Client: What is the starting design, and how does it sit on its target?

The target is a DUF6291 domain-containing protein from Eubacteriales, possibly just one domain of it: MRNEKKSFLIYFDNAPMINGLPPEQRGWLFSALLDYGSRVSRENLTSETALSLYPQLDSQAQMVFRFIASTIDRDTQRWLQRQRAGEERRRTREGERPSSSAACSAQALQEQAERERLRRVLELSKGIQ

The starting design is a 63-residue minibinder: MNAAELAAFRFLMYVLKNMKSDNPDDAVEIYFDKDDDDDDVRSITLTVRLNGRVRRYYFTFSQ

The predicted pose of the binder on its target:
């Protein structure tokens, strides 16, 4: 497995529900989210089926996990669809349509030089729109 | 949790508790690096997007 998603987002709007958890539960939640985020792109896990893997979460923490993990699910699906689209482009009849579309490459290079760090973060956080 | 995970956890909790966001798109990205066969996290990078600024914080597990 060469390509797997190695990041996930926690939005600041999630802070009140996280802060409402006991300190021990916040620790269990973080561990669960790290484990879930590391597995979701390469396994057929959903936020619903994954709860049984993290029995240390109390009912309040489970609700918080489900909400954040559903966001991770959506971001992961967007990420997987981008990988699949790139694969299909590369597998298009290989003599006829090389995936060296110069317009896309030139545009990416220019934006990469100026906004790569910001644009990448922004697009990941806006993938929900 | 190993030392990188614990440090990242504490920093993330500090940020979520003490920093105010007026933008629903503000978020912390948690990037993690794991050995292929070891499930242990060797490093975590937190990218904090808050109020138009982006800052990165690195937490590494040594040994």
């Amino acid at each position: 497995m060469r390509n797997e998603k190695k990041s996930f987002l926690i939005y600041f709007d999630n802070a009140p529900m996280i802060n409402g958890l006991p300190p021990e539960q916040r620790g269990w939640l973080f561990s669960a989210l790290l484990d879930y985020g590391s597995r979701v792109s390469r396994e057929n896990l959903t936020s619903e089926t994954a709860l049984s893997l993290y029995p240390q979460l109390d009912s309040q923490a489970q609700m918080v996990f489900r909400f954040i993990a559903s966001t991770i699910d959506r971001d992961t699906q967007r990420w997987l669809q981008r990988q699949r689209a790139g694969e299909e482009r590369r597998r298009t009849r290989e003599g006829e349509r090389p995936s060296s579309s110069a317009a896309c490459s030139a545009q990416a290079l220019q934006e990469q030089a100026e906004r790569e760090r910001l644009r990448r973060v922004l697009e990941l956080s806006k993938g929900i729109q | 949790m190993n030392a990188a995970e614990l440090a990242a956890f504490r920093f993330l909790m500090y940020v979520l508790k003490n920093m105010k966001s007026d933008n629903p798109d503000d978020a912390v990205e948690i990037y993690f690096d794991k050995d292929d066969d070891d499930d242990d996290v060797r490093s975590i990078t937190l990218t904090v997007r808050l109020n138009g600024r982006v800052r990165r914080y690195y937490f590494t597990f040594s040994q």

Consultant: The structures and binding effects are all predictions, with no binder made or tested. The binder's first strand pairs with the target's backbone at Lys6, Phe8, Ile10 and Phe12. Its helix lies against target Ile18, Arg26, Phe30 and Leu34, and several binder residues gather around target Phe12. I mark target residues as such; the rest are the binder's.

Client: Take tyrosine in place of Leu16, serine in place of Lys17 and isoleucine in place of Glu29. What do the originals touch, and what happens?

Consultant: Leu16 nestles against target Phe12, Ala15 and Ile18, Lys17 grazes target Asn19, and Glu29 hydrogen-bonds to target Ser7. Predicted affinity is lower. Tyr16 and Ser17 add hydrogen bonds to target Ile10 and Asn19, but Ile29 loses the one to target Ser7. That loss or the bulkier ring may outweigh the gains.

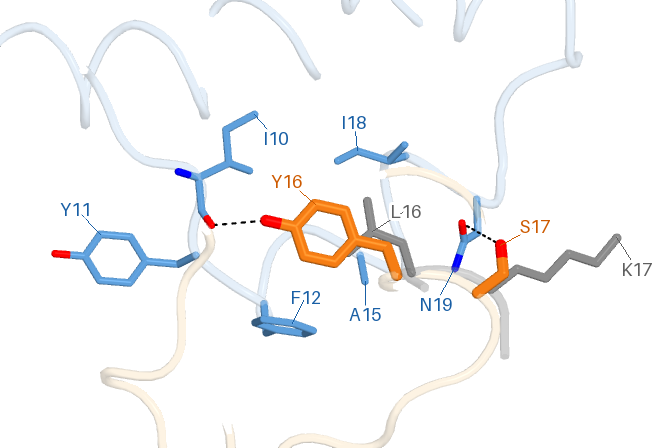
Tyrosine in place of Leu16 and serine in place of Lys17 near target Ile10, Phe12 and Asn19, with old side chains gray, new ones orange and target residues blue. The close-ups each come from a single predicted structure, whose polar contacts are dashed; the discussion ignores those that don't recur across predictions.

Client: What about glutamate in place of Lys17, asparagine in place of Phe32 and isoleucine in place of Val48?

Consultant: Phe32 lies against target Phe8, Gly37 and Ser38, and Val48 against target Phe12. The variant is about level by the score. Asn32 keeps only its backbone bond, Ile48 holds its contact, and Glu17 forms a salt bridge with target Arg26, possibly offsetting the lost ring.

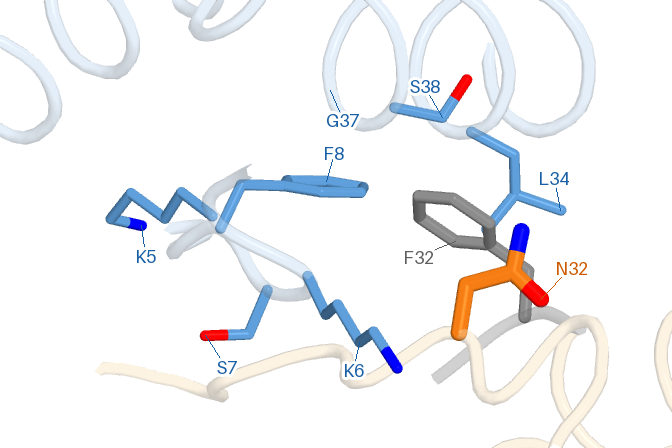
Asparagine in place of Phe32, near target Lys6, Phe8 and Ser38.

Client: And alanine in place of Phe9, histidine in place of Tyr31 and leucine in place of Arg56?

Consultant: Phe9 covers target Arg26, Gly27 and Phe30, Tyr31 meets target Lys6 and Ser7, and Arg56 has no steady partner. Predicted affinity is essentially unchanged. His31 keeps tyrosine's contacts. Ala9 hardly reaches the target, but the binder shifts and Met13 and Leu16 meet target Phe30, perhaps compensating.

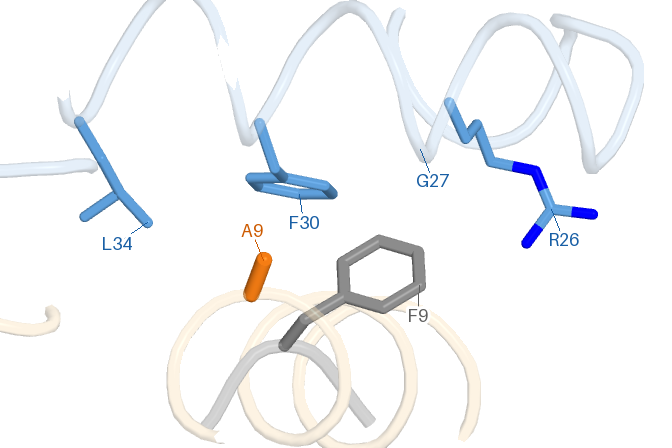
Alanine in place of Phe9, near target Arg26, Gly27 and Phe30.

Client: Suppose we put glycine in place of Ala8, glutamine in place of Lys17 and arginine in place of Ile30.

Consultant: Ala8 skims target Phe30, while Ile30 rests on target Phe8 and Ile10. This is a far poorer predicted binder, with no reliable placement on the target. A charge among those hydrophobic side chains is a plausible cause, and glycine may also loosen the helix.

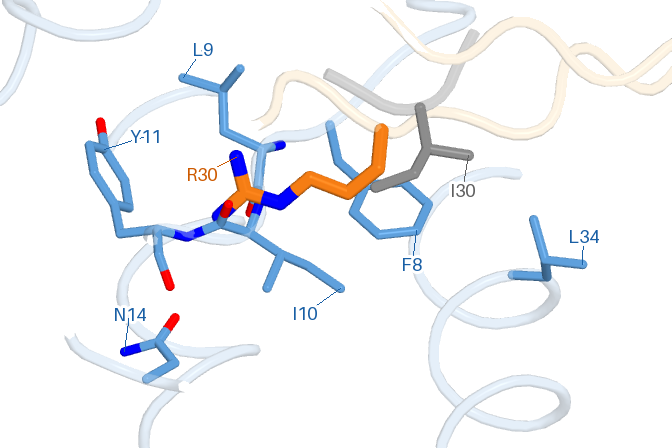
Arginine in place of Ile30, overlaid on the earlier pose near target Phe8 and Ile10.

Client: How about arginine in place of Leu16, proline in place of Ala27 and arginine in place of Glu29?

Consultant: Leu16 and Glu29 sit as described, and Ala27 touches target Tyr11. The variant is far inferior by the score, and its pose is too uncertain to read. Arg16 would bring charge into a hydrophobic patch, and proline could distort the pairing strand.

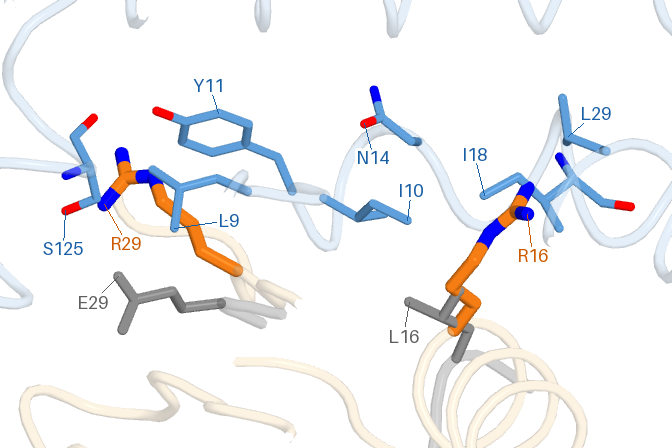
Arginine in place of Leu16 and of Glu29, overlaid on the earlier pose near target Leu9, Ile10 and Ile18.

Client: What of glutamine in place of Glu5, threonine in place of Leu16 and isoleucine in place of Lys34?

Consultant: Glu5 leans on target Leu34, Leu16 fills its patch, and Lys34 sits near the like-charged target Arg42. Predicted affinity is lower. Ile34 removes that repulsion, but Gln5 only brushes the target and Thr16 keeps just its backbone bond to target Asn19. Threonine is probably too short and polar here.

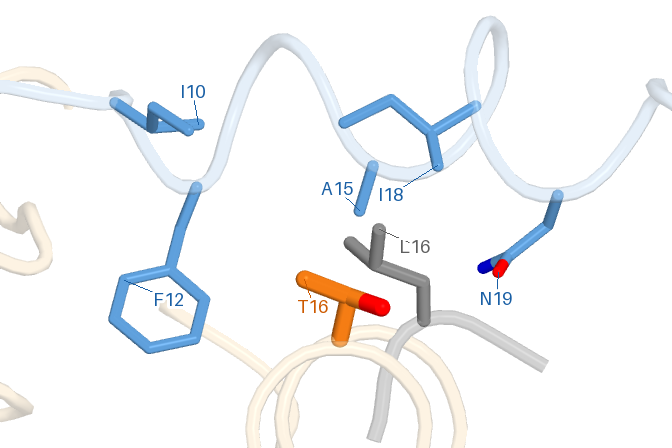
Threonine in place of Leu16, near target Phe12, Ala15 and Ile18.

Client: Consider isoleucine in place of Val15, lysine in place of Asp25 and valine in place of Thr47.

Consultant: Val15 contacts target Phe12, Asp25 grazes target Tyr11, and Thr47 makes no lasting contact. It is a comparable predicted binder. Ile15 eases off the ring and Tyr31 leaves target Lys6, apparently at little cost.

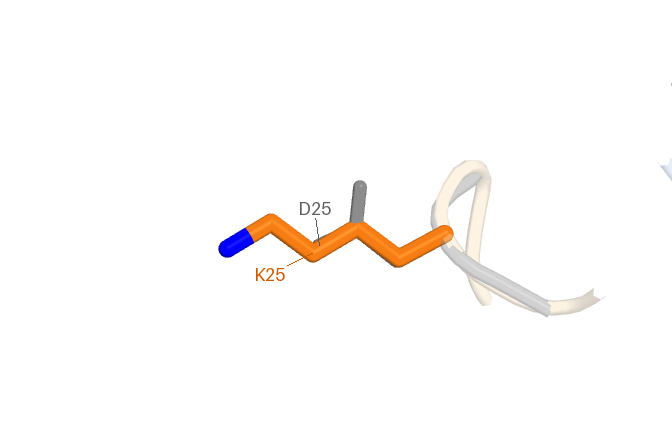
Lysine in place of Asp25, with the old binder overlaid on the new pose and no target residue close enough to draw.

Client: What happens with valine in place of Ile30, glutamate in place of Asp33 and phenylalanine in place of Val41?

Consultant: Ile30 rests on target Phe8 and Ile10, Asp33 skims target Lys6, and the loop residue Val41 touches nothing steadily. Predicted affinity is higher, so this becomes the working design. Val30 preserves the strand contacts, Glu33 has no steady partner, and Phe41 reaches target Leu34 and Ser38. That added packing is the likeliest reason, though it is not isolated.

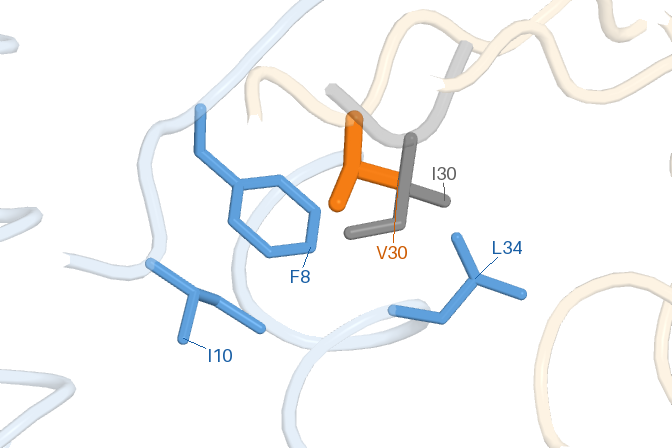
Valine in place of Ile30, near target Phe8, Ile10 and Leu34.

Client: From there, what about glutamate in place of Lys17, isoleucine in place of Val30 and alanine in place of Phe41?

Consultant: Lys17 still grazes target Asn19, and the other two sit as just described. The variant is inferior by the score. Glu17 pairs with target Arg26 and Ile30 matches valine's contacts, but Ala41 falls short of the target and Ile44 leaves target Leu34. This supports a role for the ring at 41.

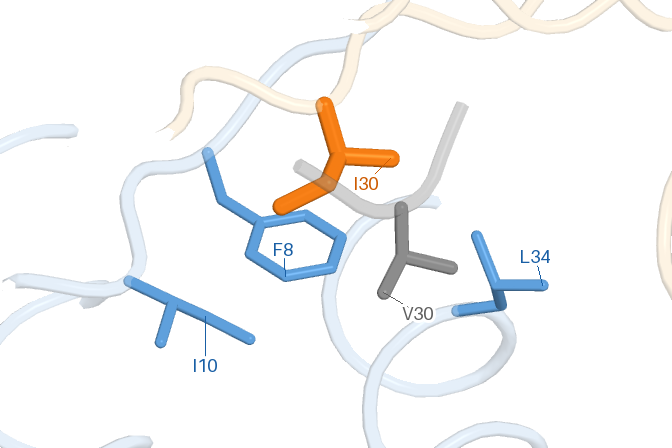
Isoleucine in place of Val30, near target Phe8, Ile10 and Leu34.

Client: And glutamate in place of Phe11, arginine in place of Lys20 and arginine in place of Asp25?

Consultant: Of these, only Asp25 reaches the target, lightly, at Tyr11. Predicted affinity stays about the same. The replacements are just as peripheral, which probably explains it, although Ala27 slips off target Leu9.

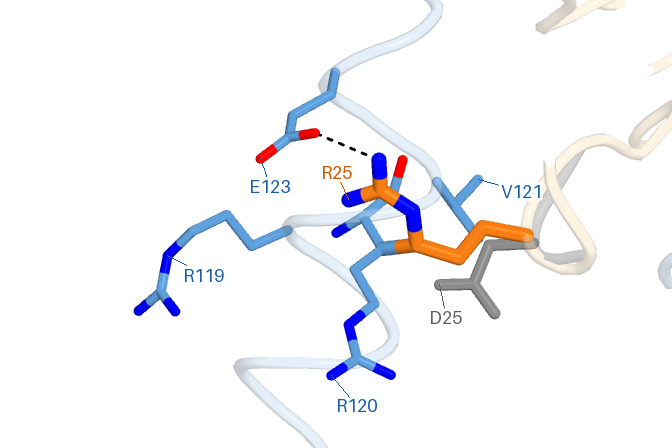
Arginine in place of Asp25 near target Arg119, Arg120 and Glu123, with the old binder overlaid on the new pose.

Client: How do aspartate in place of Glu5, isoleucine in place of Leu16 and proline in place of Phe59 fare?

Consultant: Glu5 and Leu16 hold their helix contacts, while Phe59 lies outside the interface. The result is a poorer predicted binder. Asp5 still meets target Leu34, but Ile16 retains only target Ala15, suggesting that shape matters as well as hydrophobicity. Proline could also disturb the third strand.

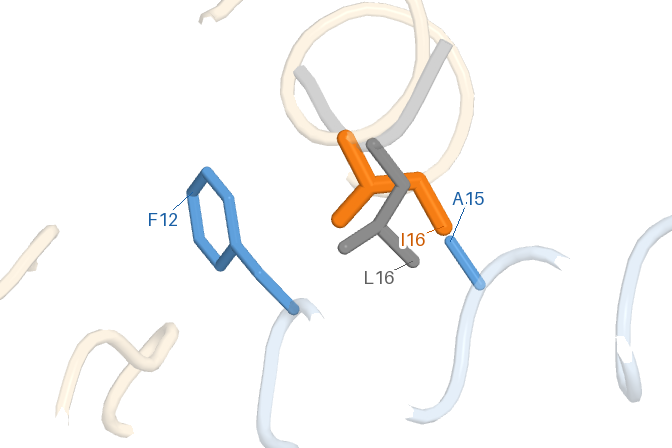
Isoleucine in place of Leu16 near target Phe12 and Ala15, with the old binder overlaid on the new pose.

Client: What about glutamate in place of Phe11, arginine in place of Lys17 and arginine in place of Asp25?

Consultant: Phe11 has no target partner, and the others just brush target Asn19 and Tyr11. By the score, it is roughly a tie. Arg17 approaches the like-charged target Arg26 with no evident net penalty, and the other two stay peripheral.

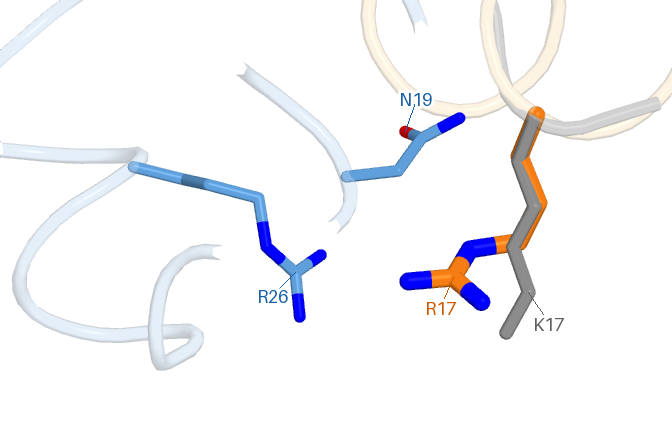
Arginine in place of Lys17 near target Asn19 and Arg26, with the old binder overlaid on the new pose.

Client: Take asparagine in place of Asp25, tyrosine in place of Arg55 and leucine in place of Phe59.

Consultant: Asp25 skims target Tyr11, and the two third-strand residues have no steady contacts. Predicted affinity is lower. Tyr55 finds target Leu118, away from the main site, while Leu16 loses its backbone bond to target Asn19. The distant contact may not repay that loss.

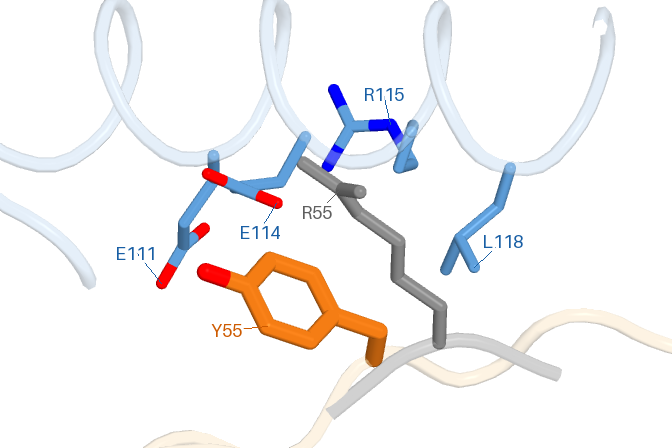
Tyrosine in place of Arg55 near target Arg115 and Leu118, with the old binder overlaid on the new pose.

Client: And proline in place of Glu5, glutamine in place of Ala8 and tyrosine in place of Val54?

Consultant: Glu5 leans on target Leu34, Ala8 skims target Phe30, and Val54 is off the interface. This variant is inferior by the score. The binder shifts: Gln8 settles on target Phe30, Met1 leaves it, and Pro5 makes only glancing contact. Proline may reshape the start of the helix.

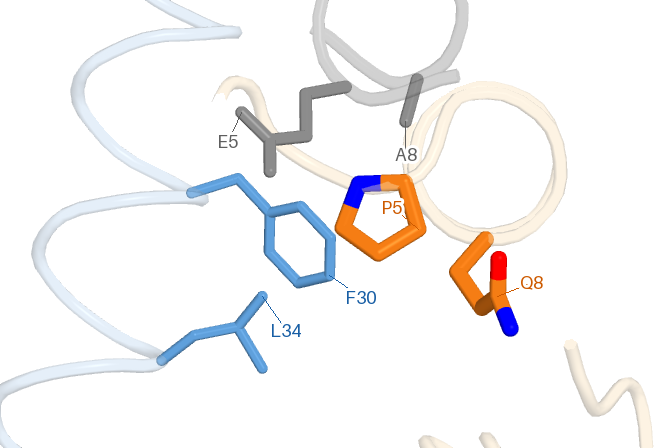
Proline in place of Glu5 and glutamine in place of Ala8, near target Phe30 and Leu34.

Client: What about glycine in place of Ala7, glutamate in place of Phe11 and arginine in place of Lys17?

Consultant: Only Lys17 touches the target, faintly, at Asn19. This is a better predicted binder and becomes the working design. Gly7 and Glu11 make no steady contact, and Arg17 again nears target Arg26, so the contacts do not explain the gain. The earlier tie shared Glu11 and Arg17, which hints that Gly7 or keeping Asp25 matters.

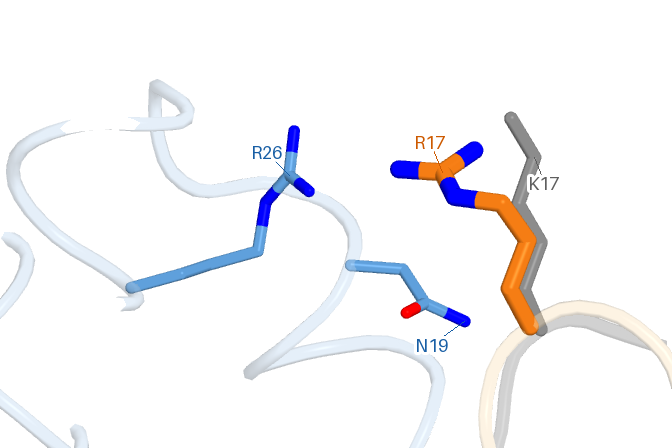
Arginine in place of Lys17, near target Asn19 and Arg26.

Client: Now suppose leucine in place of Ala8, methionine in place of Phe32 and leucine in place of Phe41.

Consultant: Ala8 skims target Phe30, and both rings meet target Ser38, with Phe41 also on target Leu34. Predicted affinity is much lower. Leu8 gains target Phe30 and Met32 keeps some packing, but Leu41 loses contact and Leu16 leaves target Ile18 and Asn19. Since a variant with Asn32 holds level, I suspect the missing ring at 41 or a helix nudged by Leu8.

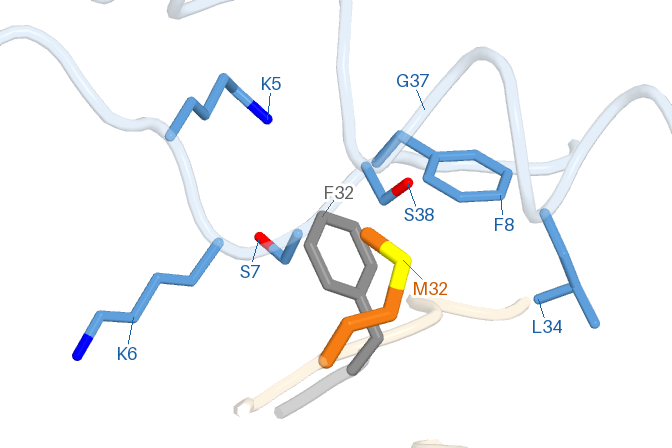
Methionine in place of Phe32, near target Phe8, Gly37 and Ser38.

Client: What of isoleucine in place of Arg17, alanine in place of Asp26 and phenylalanine in place of Tyr31?

Consultant: Arg17 is near target Arg26, Asp26 pairs with target Phe12, and Tyr31 touches target Lys6 and Ser7. The variant is far inferior by the score. Ala26 keeps its pairing, but Phe31 loses target Lys6. The binder shifts, with Ile17 on target Ala15 and Ile18, while Leu16 loses target Ala15 and Asn19. Isoleucine may be competing for its neighbor's patch.

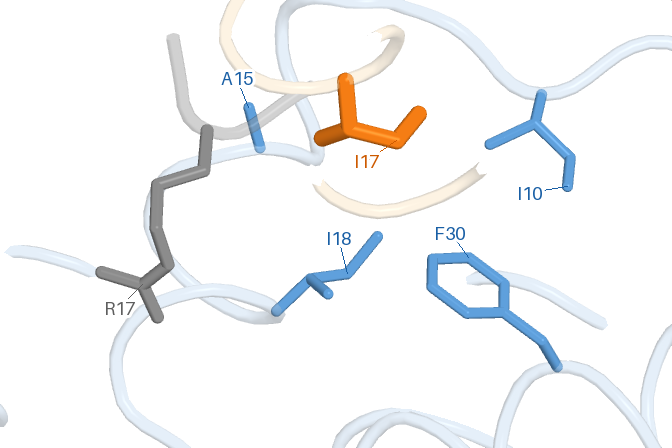
Isoleucine in place of Arg17 near target Ala15 and Ile18, with the old binder overlaid on the new pose.

Client: Which design is best overall?

Consultant: The working design, which carries Gly7, Glu11, Arg17, Val30, Glu33 and Phe41. It is a far better predicted binder than the start, with a confidently modelled interface in which Glu33 forms a salt bridge with target Lys6.

Its sequence is: MNAAELGAFRELMYVLRNMKSDNPDDAVEVYFEKDDDDDDFRSITLTVRLNGRVRRYYFTFSQ

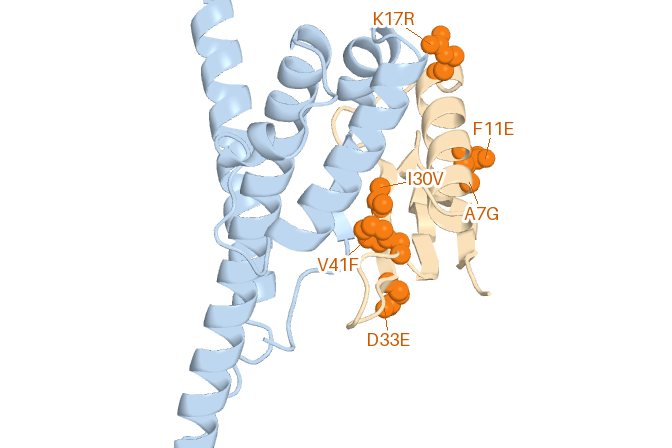
The final complex, with the target pale blue, the binder pale orange and side chains that differ from the start as orange spheres.

Client: So what does this target want from a binder?

Consultant: The predictions favor a strand whose residues 26, 28, 30 and 32 pair with the target's backbone, with valine or isoleucine at 30 facing target Phe8. They favor leucine at 16 against target Phe12, Ala15 and Ile18, since every variant replacing it fares worse, and an aromatic ring at 41 reaching target Leu34 and Ser38. Val15, Val28, Val48 and Leu50 surround target Phe12, and Glu5 and Glu29 are worth keeping.

Positions 11 and 20 look permissive, and even the rings at 9 and 32 can go in some combinations. The predictions argue against charge at 16 or 30, proline in the strands or helix, and new contacts that unseat Leu16. Because the edits come in groups, each of these preferences is an inference.